Reading a nanobody interface one substitution at a time

Our target was an exo-alpha-sialidase from a Planctomycetaceae bacterium, or possibly one domain of it. Sialidases are enzymes that clip sialic acid from sugar chains.

Target sequence: MNGPSIAGHATQVAVAWFTRPESRDPQVRLARSQDAGEHFGQVVTIDQERPLGRPAVAVLSDGSAFVCWLRRAAGHSELCAARVVEEGRIATQWTLATVSAGRASGFPRVTADGLAAIVCWTNGNAPDSTVRAVRVSFAR

The binder was a nanobody of 116 residues, numbered here simply by position along the chain.

Starting design: EVQLVESGGGQVETGGSLRLSCQASGSTFSSYLLAWFRQRPGKEREFVATIAAINNIITYGSSVKGRFTISRDNAKSTVYLQMNSLKPEDTAVYYCYASRVFPRSWGQGTQVTVSS

Structure prediction before any mutation:
Amino acid sequence: MNGPSIAGHATQVAVAWFTRPESRDPQVRLARSQDAGEHFGQVVTIDQERPLGRPAVAVLSDGSAFVCWLRRAAGHSELCAARVVEEGRIATQWTLATVSAGRASGFPRVTADGLAAIVCWTNGNAPDSTVRAVRVSFAR
Amino acid sequence: EVQLVESGGGQVETGGSLRLSCQASGSTFSSYLLAWFRQRPGKEREFVATIAAINNIITYGSSVKGRFTISRDNAKSTVYLQMNSLKPEDTAVYYCYASRVFPRSWGQGTQVTVSS
């Protein structure tokens, strides 16, 4: 299931979602509100190079959004992340980890702790699955 | 984009060790997740090990955990794979891989052959 993800901090709200437009490549998108969800700003395209989706979002204490999602690679998936700052600018982006290609792998979740994002995901290797977590911190 | 060149492959007896190196050129190396994959005879390319740019997070495939060690040297733009306690089933072409969301790069591969 590729449902949207939503998070908030104070009056800042972020929604990330996966979309498969008819006749277009799949995309992961983000929109943010600065008024507690009453109005959302412009849509930011996070990934339009055939992501798998499964987005997760957190809002950091400075109002920036931290988005995770999956991309397919040969024999595995990649857990990607981006930090989106003021005016929809993607300030940084990474491949945080690889996950095995199993269908149960790579369900990321993220939460904020001040200016840090805590990301967890599953890695579904054959007989046993594991849960991994990482803390990504930003300096002020 | 980054260009990757592997070296260090060769023939070794069961129980032996090899160290693979992968030299990167082009883009900023330190921002990439780096990985080793392998393709065994008649099999699809499979994951071996990764080391992420963030916090140097390391992940291993289950068949190599405890025997292989991945490391990176950002100053030399190089990723390494130390392979210990080699088994015949480790025989494969080993590929270096780098990823930063959009650009993905593969090396040409280096052959590792483990004899009985």

The structures were computed, and so were the outcomes: each effect came from comparing how a structure prediction model scored the interfaces, and nothing was measured.

In the starting model, the nanobody lay across a set of target strands. From its second loop, CDR2, Ile54 and Ile57 covered a greasy strip made of the target's Trp94, Leu96, Val134 and Val136. Leu33, in CDR1, sat beside target Thr95, Ala97 and Thr98. The third loop, CDR3, reached a more polar area: Tyr97 and Ser99 hydrogen-bonded to target Glu78, Arg104 formed a salt bridge with it, and Val101 nestled among Trp69, Cys80 and Trp94. Each round started from the running best, which at first was this design.

The first round paired Leu33→Ile with Ala52→Thr, in CDR2. Leu33 lay against target Thr95, Ala97 and Thr98, while Ala52 only grazed Thr95 and Leu96. The pair was strongly disfavored by the calculation, so the running best stood. The model found no placement it trusted, leaving no new contacts to read. Perhaps the altered shapes fitted this close surface poorly, but the two effects can't be separated.

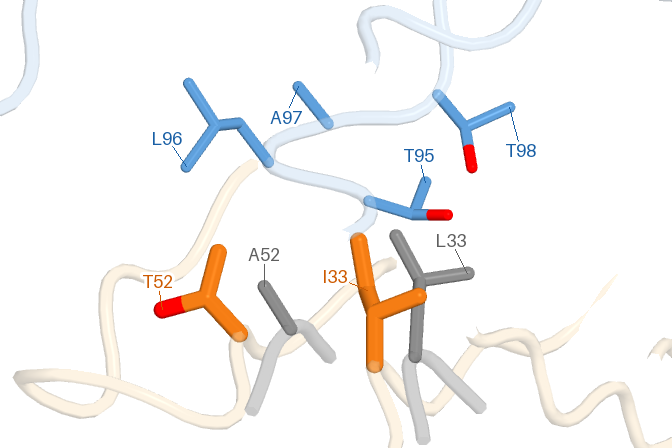
Close-up of Leu33→Ile and Ala52→Thr near target Thr95, Leu96, Ala97 and Thr98, with old side chains gray, new ones orange and the target's residues blue. Dashes in these pictures mark polar contacts in a single prediction; the description keeps to bonds found in a majority of the models.

Next came Ser99→Asn in CDR3, on its own. Ser99 hydrogen-bonded to target Glu78 and Thr95. Predicted binding was weaker, and the substitution was dropped. Again the model offered no trustworthy placement. Asparagine is also polar, so its larger size may have been the trouble.

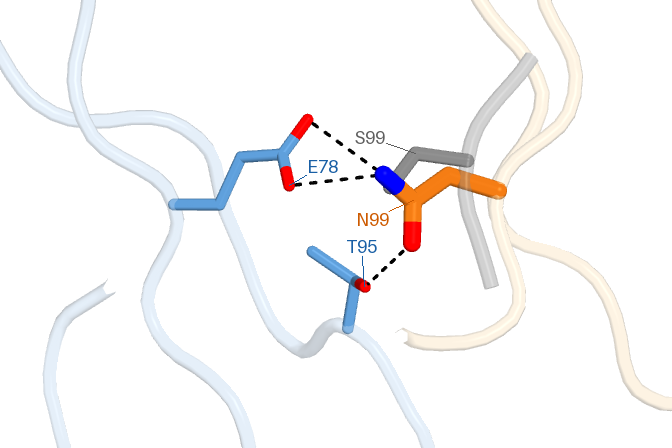
Close-up of Ser99→Asn with target Glu78 and Thr95.

The following round joined two CDR2 substitutions, Asn55→Gly and Thr59→Gln. The side chain of Asn55 hydrogen-bonded to the backbone of target Arg135; Thr59 made only slight contact with Arg132. Predicted binding was much stronger, and both substitutions were carried forward. Gly55 gave up the old hydrogen bond, but Gln59 now lay on target Ala97 and hydrogen-bonded to Thr98, both backbone and side chain. Nearby, Ile57 also reached Leu96, and the backbone of Ile58 bonded to Arg132. The longer, polar glutamine probably helped, though glycine's share is unknown.

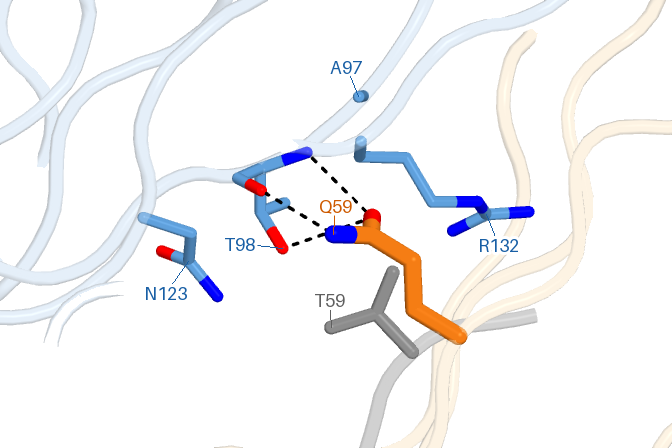
Close-up of Thr59→Gln with target Ala97, Thr98, Asn123 and Arg132.

Then we took Ile54→Val with Ile57→Asp. Ile54 covered target Trp94, Leu96 and Val136; Ile57 covered Leu96 and Val134. The calculation disfavored the pair, and the running best was kept. Asp57 did gain a salt bridge with target Arg132, but both new side chains lost touch with Leu96, and Gln59 swung from Ala97 and the Thr98 side chain toward Asn123 and Arg132. A likely reading is that the new charge didn't repay the lost greasy contact.

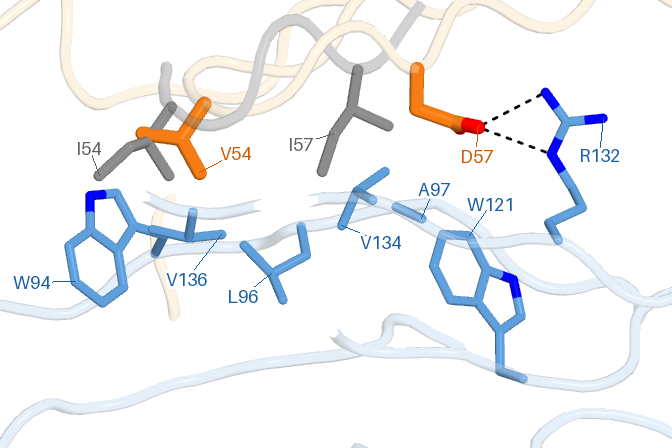
Close-up of Ile57→Asp and Ile54→Val with target Trp94, Leu96, Ala97, Trp121, Arg132, Val134 and Val136.

Another round combined Ala53→Pro, in CDR2, with Ser99→Tyr, in CDR3. Ala53 brushed target Trp94, and Ser99 held its hydrogen bonds to Glu78 and Thr95. Predicted binding was much weaker, so neither was kept. No dependable placement emerged. Tyrosine is far bulkier than serine, which may have crowded the spot, but proline could equally share the blame.

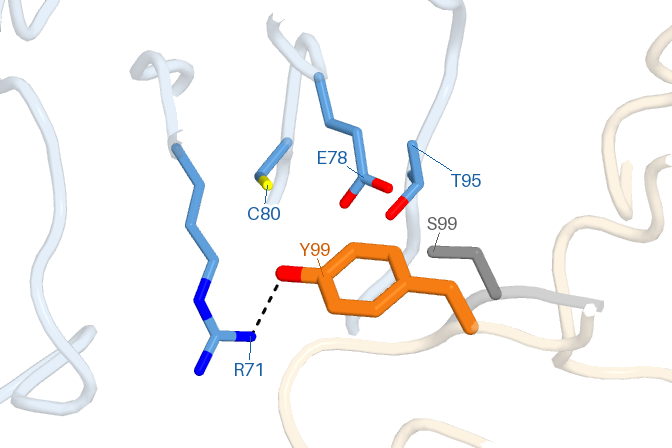
Close-up of Ser99→Tyr with target Arg71, Glu78, Cys80 and Thr95.

Staying in CDR3, we tried Arg100→Gln with Arg104→Lys. Arg100 skimmed target Gln93 and Thr95. Arg104 had its salt bridge with Glu78 and a hydrogen bond to the backbone of Arg72, but sat close to the like-charged Arg71. The calculation favored the pair, which joined the running best. Gln100 now hydrogen-bonded to the backbone of target Gln93, and Lys104 kept the salt bridge while losing the bond at Arg72. Leu33 also met Leu96, and Tyr97 met His76; against that, Gln59 lost the Thr98 side chain and Val101 a backbone bond to Arg71. The new glutamine bond may explain part of the gain, but the pair was never split.

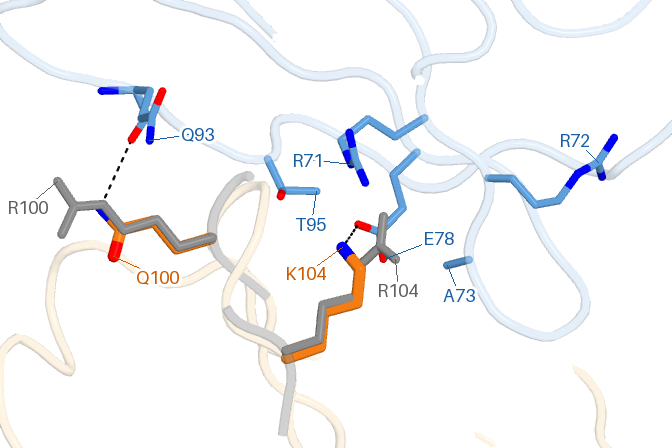
Close-up of Arg104→Lys and Arg100→Gln with target Arg71, Arg72, Ala73, Glu78, Gln93 and Thr95.

Back in CDR2, Gly55→Thr went in alongside Gln59→Tyr. Gly55 lightly touched target Arg135 and Val136, while Gln59 rested on Ala97 and bonded to the backbone of Thr98. This pair was strongly disfavored, and the running best didn't change. The model couldn't place it reliably. Added bulk at both positions is a plausible cause.

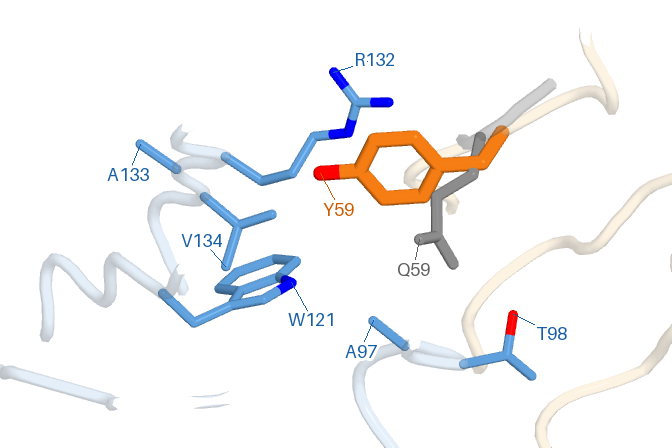
Close-up of Gln59→Tyr with target Ala97, Thr98, Trp121, Arg132, Ala133 and Val134.

In CDR3 again, Tyr97→Val was paired with Phe102→Tyr. Tyr97 lay against target His76 and Glu78 and hydrogen-bonded to Glu78; Phe102 lay against Asp47, Glu49 and Arg71. Predicted binding fell a long way, and both were discarded. There was no reliable new placement. Valine can't make a side-chain hydrogen bond, so losing the one to Glu78 may have hurt.

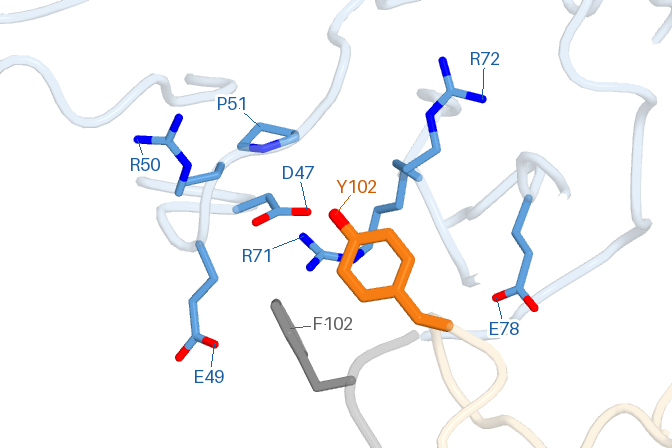
Close-up of Phe102→Tyr, the variant laid onto the earlier design's pose, with target Asp47, Glu49, Arg50, Pro51, Arg71, Arg72 and Glu78.

Phe102→Tyr was then tested alone, from the same contacts with target Asp47, Glu49 and Arg71. It was disfavored, though less severely than the pair, and was not kept. Tyr102 held all the old contacts and even added hydrogen bonds to Asp47 and the backbone of Gln48, so the contacts don't explain the loss. The comparison does suggest that Tyr97→Val added harm of its own.

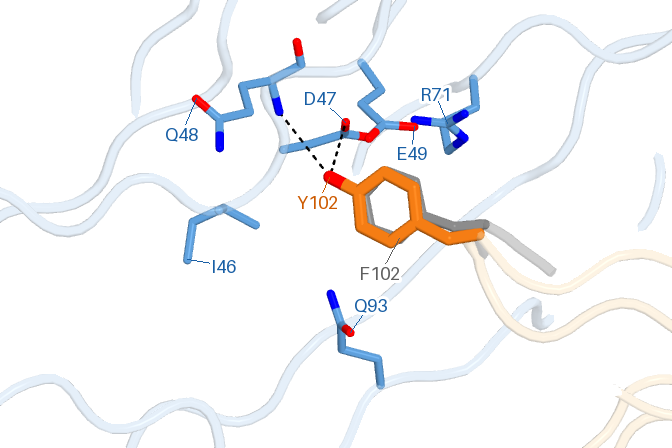
Close-up of Phe102→Tyr with target Ile46, Asp47, Gln48, Glu49, Arg71 and Gln93.

Tyr97 came up again, as Tyr97→Asn with Gln100→Val. Tyr97 still held Glu78 and His76, and Gln100 the backbone of Gln93. The calculation strongly disfavored the pair, and the running best remained. The nanobody settled in a different pose, with neither new residue in lasting contact with the target. Both substitutions removed side chains that had been bonding there, which may be why the original placement was lost.

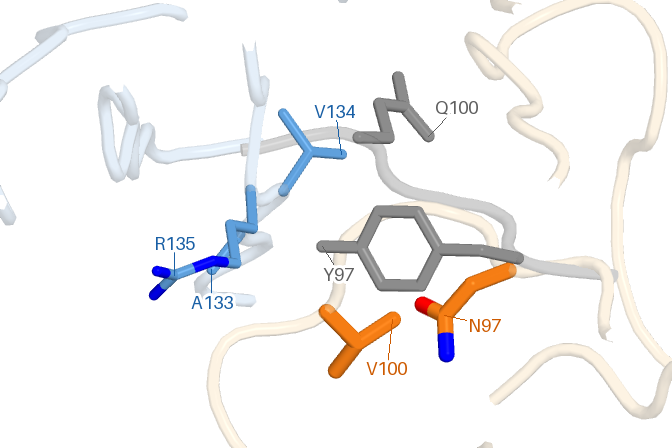
Close-up of Gln100→Val and Tyr97→Asn, the old binder laid onto the new pose, with target Ala133, Val134 and Arg135.

Two CDR2 substitutions followed, Ala52→Ile and Ile54→Phe. Ala52 rested on target Leu96, and Ile54 on Trp94, Leu96 and Val136. Predicted binding was much weaker, and neither went forward. The model gave no firm placement. Both newcomers are greasy, so polarity isn't the issue; the extra size may be.

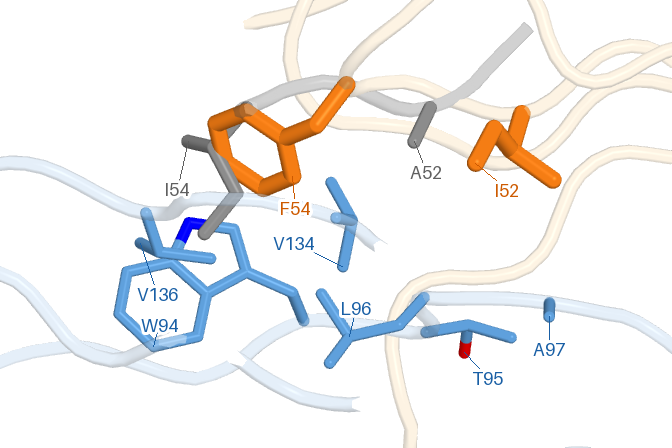
Close-up of Ile54→Phe and Ala52→Ile with target Trp94, Thr95, Leu96, Ala97, Val134 and Val136.

The next pair was Leu33→Asn and Ile54→Leu. Leu33 touched target Thr95, Leu96 and Ala97, and Ile54 its usual trio of Trp94, Leu96 and Val136. The verdict was strongly unfavorable, and the design stayed put. Again there was no pose to rely on. Polar asparagine is a poor match for Leu96 and Ala97, which may account for some of the loss.

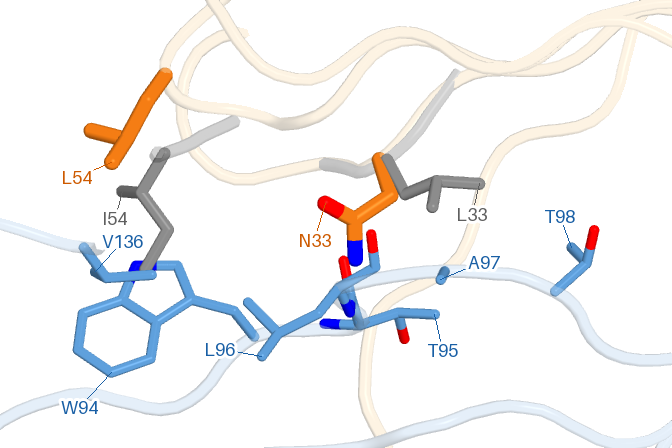
Close-up of Leu33→Asn and Ile54→Leu, the variant laid onto the earlier design's pose, with target Trp94, Thr95, Leu96, Ala97, Thr98 and Val136.

Ile54→Gly came next, together with Ile58→Trp. Ile54 covered that same greasy trio, and Ile58 bonded through its backbone to target Arg132. The pair was heavily disfavored and set aside, with no credible placement. Glycine has no side chain to cover the greasy patch, a probable part of the cost, though the large tryptophan may have contributed.

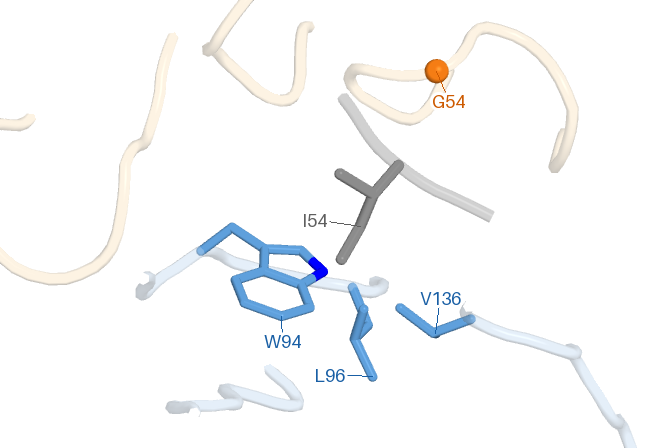
Close-up of Ile54→Gly with target Trp94, Leu96 and Val136.

Val101→Ile, in CDR3, stood alone. Val101 sat among target Cys80, Gln93 and Trp94, its backbone bonded to Thr95. Predicted binding was much weaker, so valine stayed. Ile101 kept all of this and added Trp69, yet Ile54 shifted from Leu96 to Phe138, and Gln100 lost its bond to Gln93. The slightly larger side chain may have nudged its neighbors out of place.

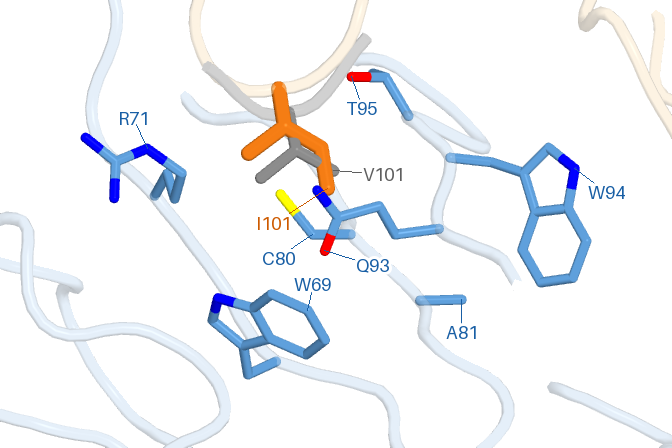
Close-up of Val101→Ile with target Trp69, Arg71, Cys80, Ala81, Gln93, Trp94 and Thr95.

We then paired Gln59→Asn with Tyr97→Arg. Gln59 touched target Ala97 and the backbone of Thr98; Tyr97 held His76 and Glu78. The calculation strongly disfavored them, and the running best held. The nanobody moved to another pose, where Asn59 met Arg89 and the backbone of Ile90, while Arg97 found no lasting partner. Asparagine is shorter than glutamine and arginine isn't aromatic; either change could have loosened the original placement.

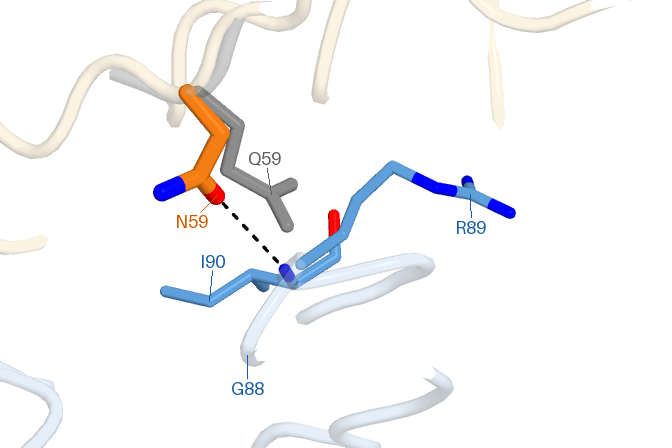
Close-up of Gln59→Asn, the old binder laid onto the new pose, with target Gly88, Arg89 and Ile90.

Another CDR2 pair was Ala52→Phe and Gly55→Gln. Ala52 rested on target Leu96, and Gly55 just met Arg135 and Val136. Predicted binding dropped sharply, and both were rejected without a trustworthy pose. Each replaced a small residue with a much larger one, so crowding is a reasonable guess.

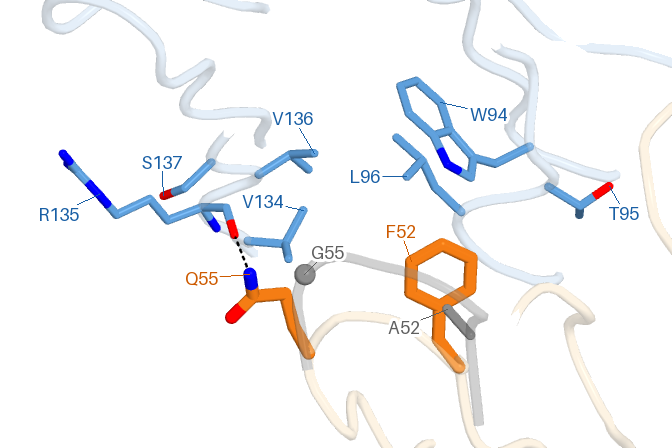
Close-up of Ala52→Phe and Gly55→Gln with target Trp94, Thr95, Leu96, Val134, Arg135, Val136 and Ser137.

Then came Pro103→Asn, in CDR3, where proline had no lasting contact with the target. Predicted binding was stronger, and the substitution was carried forward. Asn103 touched nothing on the target either. Gln59 regained its bond to the Thr98 side chain, while Leu33 let go of Leu96. Those small shifts don't clearly explain the gain.

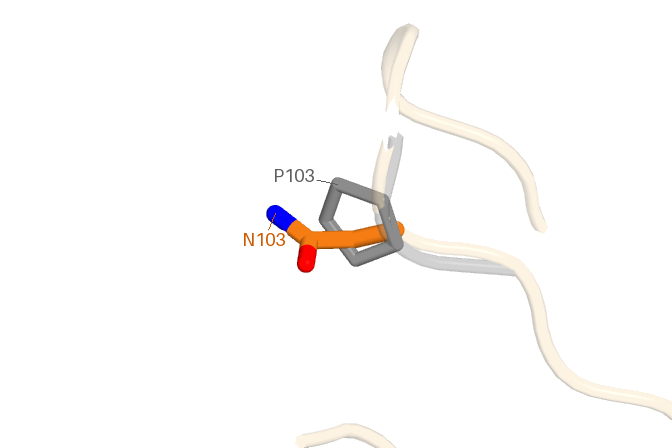
Close-up of Pro103→Asn, with no target residue close enough to be drawn.

That was the final round, and its design was the overall best, with predicted binding much stronger than at the start. It carried Asn55→Gly, Thr59→Gln, Arg100→Gln, Pro103→Asn and Arg104→Lys.

Final design: EVQLVESGGGQVETGGSLRLSCQASGSTFSSYLLAWFRQRPGKEREFVATIAAIGNIIQYGSSVKGRFTISRDNAKSTVYLQMNSLKPEDTAVYYCYASQVFNKSWGQGTQVTVSS

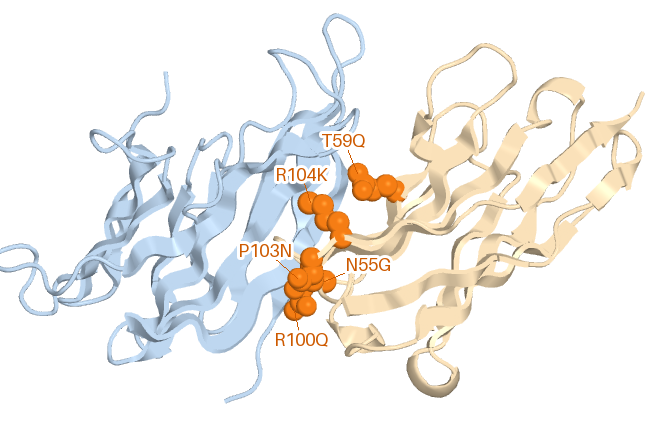
The whole final complex, with the target pale blue, the binder pale orange, and the side chains that differ from the start shown as orange spheres.

So what did this target want from a binder? The predictions favored greasy side chains over its strip of Trp94, Leu96, Val134 and Val136: isoleucine at binder positions 54 and 57, with leucine at 33 beside Thr95 and Ala97. Every replacement tried at these positions lost, but always in a pair, so the individual costs remain uncertain. Small residues were favored at 52 and 55, where bulkier ones appeared only in losing pairs. At 59, glutamine suited Ala97 and Thr98 better than the tyrosine or asparagine tried, again in pairs.

In CDR3, the predictions favored tyrosine at 97 and a positive charge at 104, both facing target Glu78, and glutamine at 100 to meet the backbone of Gln93. The clearest lessons came from substitutions tested alone: keep serine at 99, valine at 101 and phenylalanine at 102, and take asparagine at 103. The things to avoid were extra bulk in the close-fitting spots, a charge in place of the grease at 57, and the assumption that a new hydrogen bond or salt bridge must pay for itself. Tyr102 and Asp57 both gained such contacts, and both designs were still predicted to bind more weakly.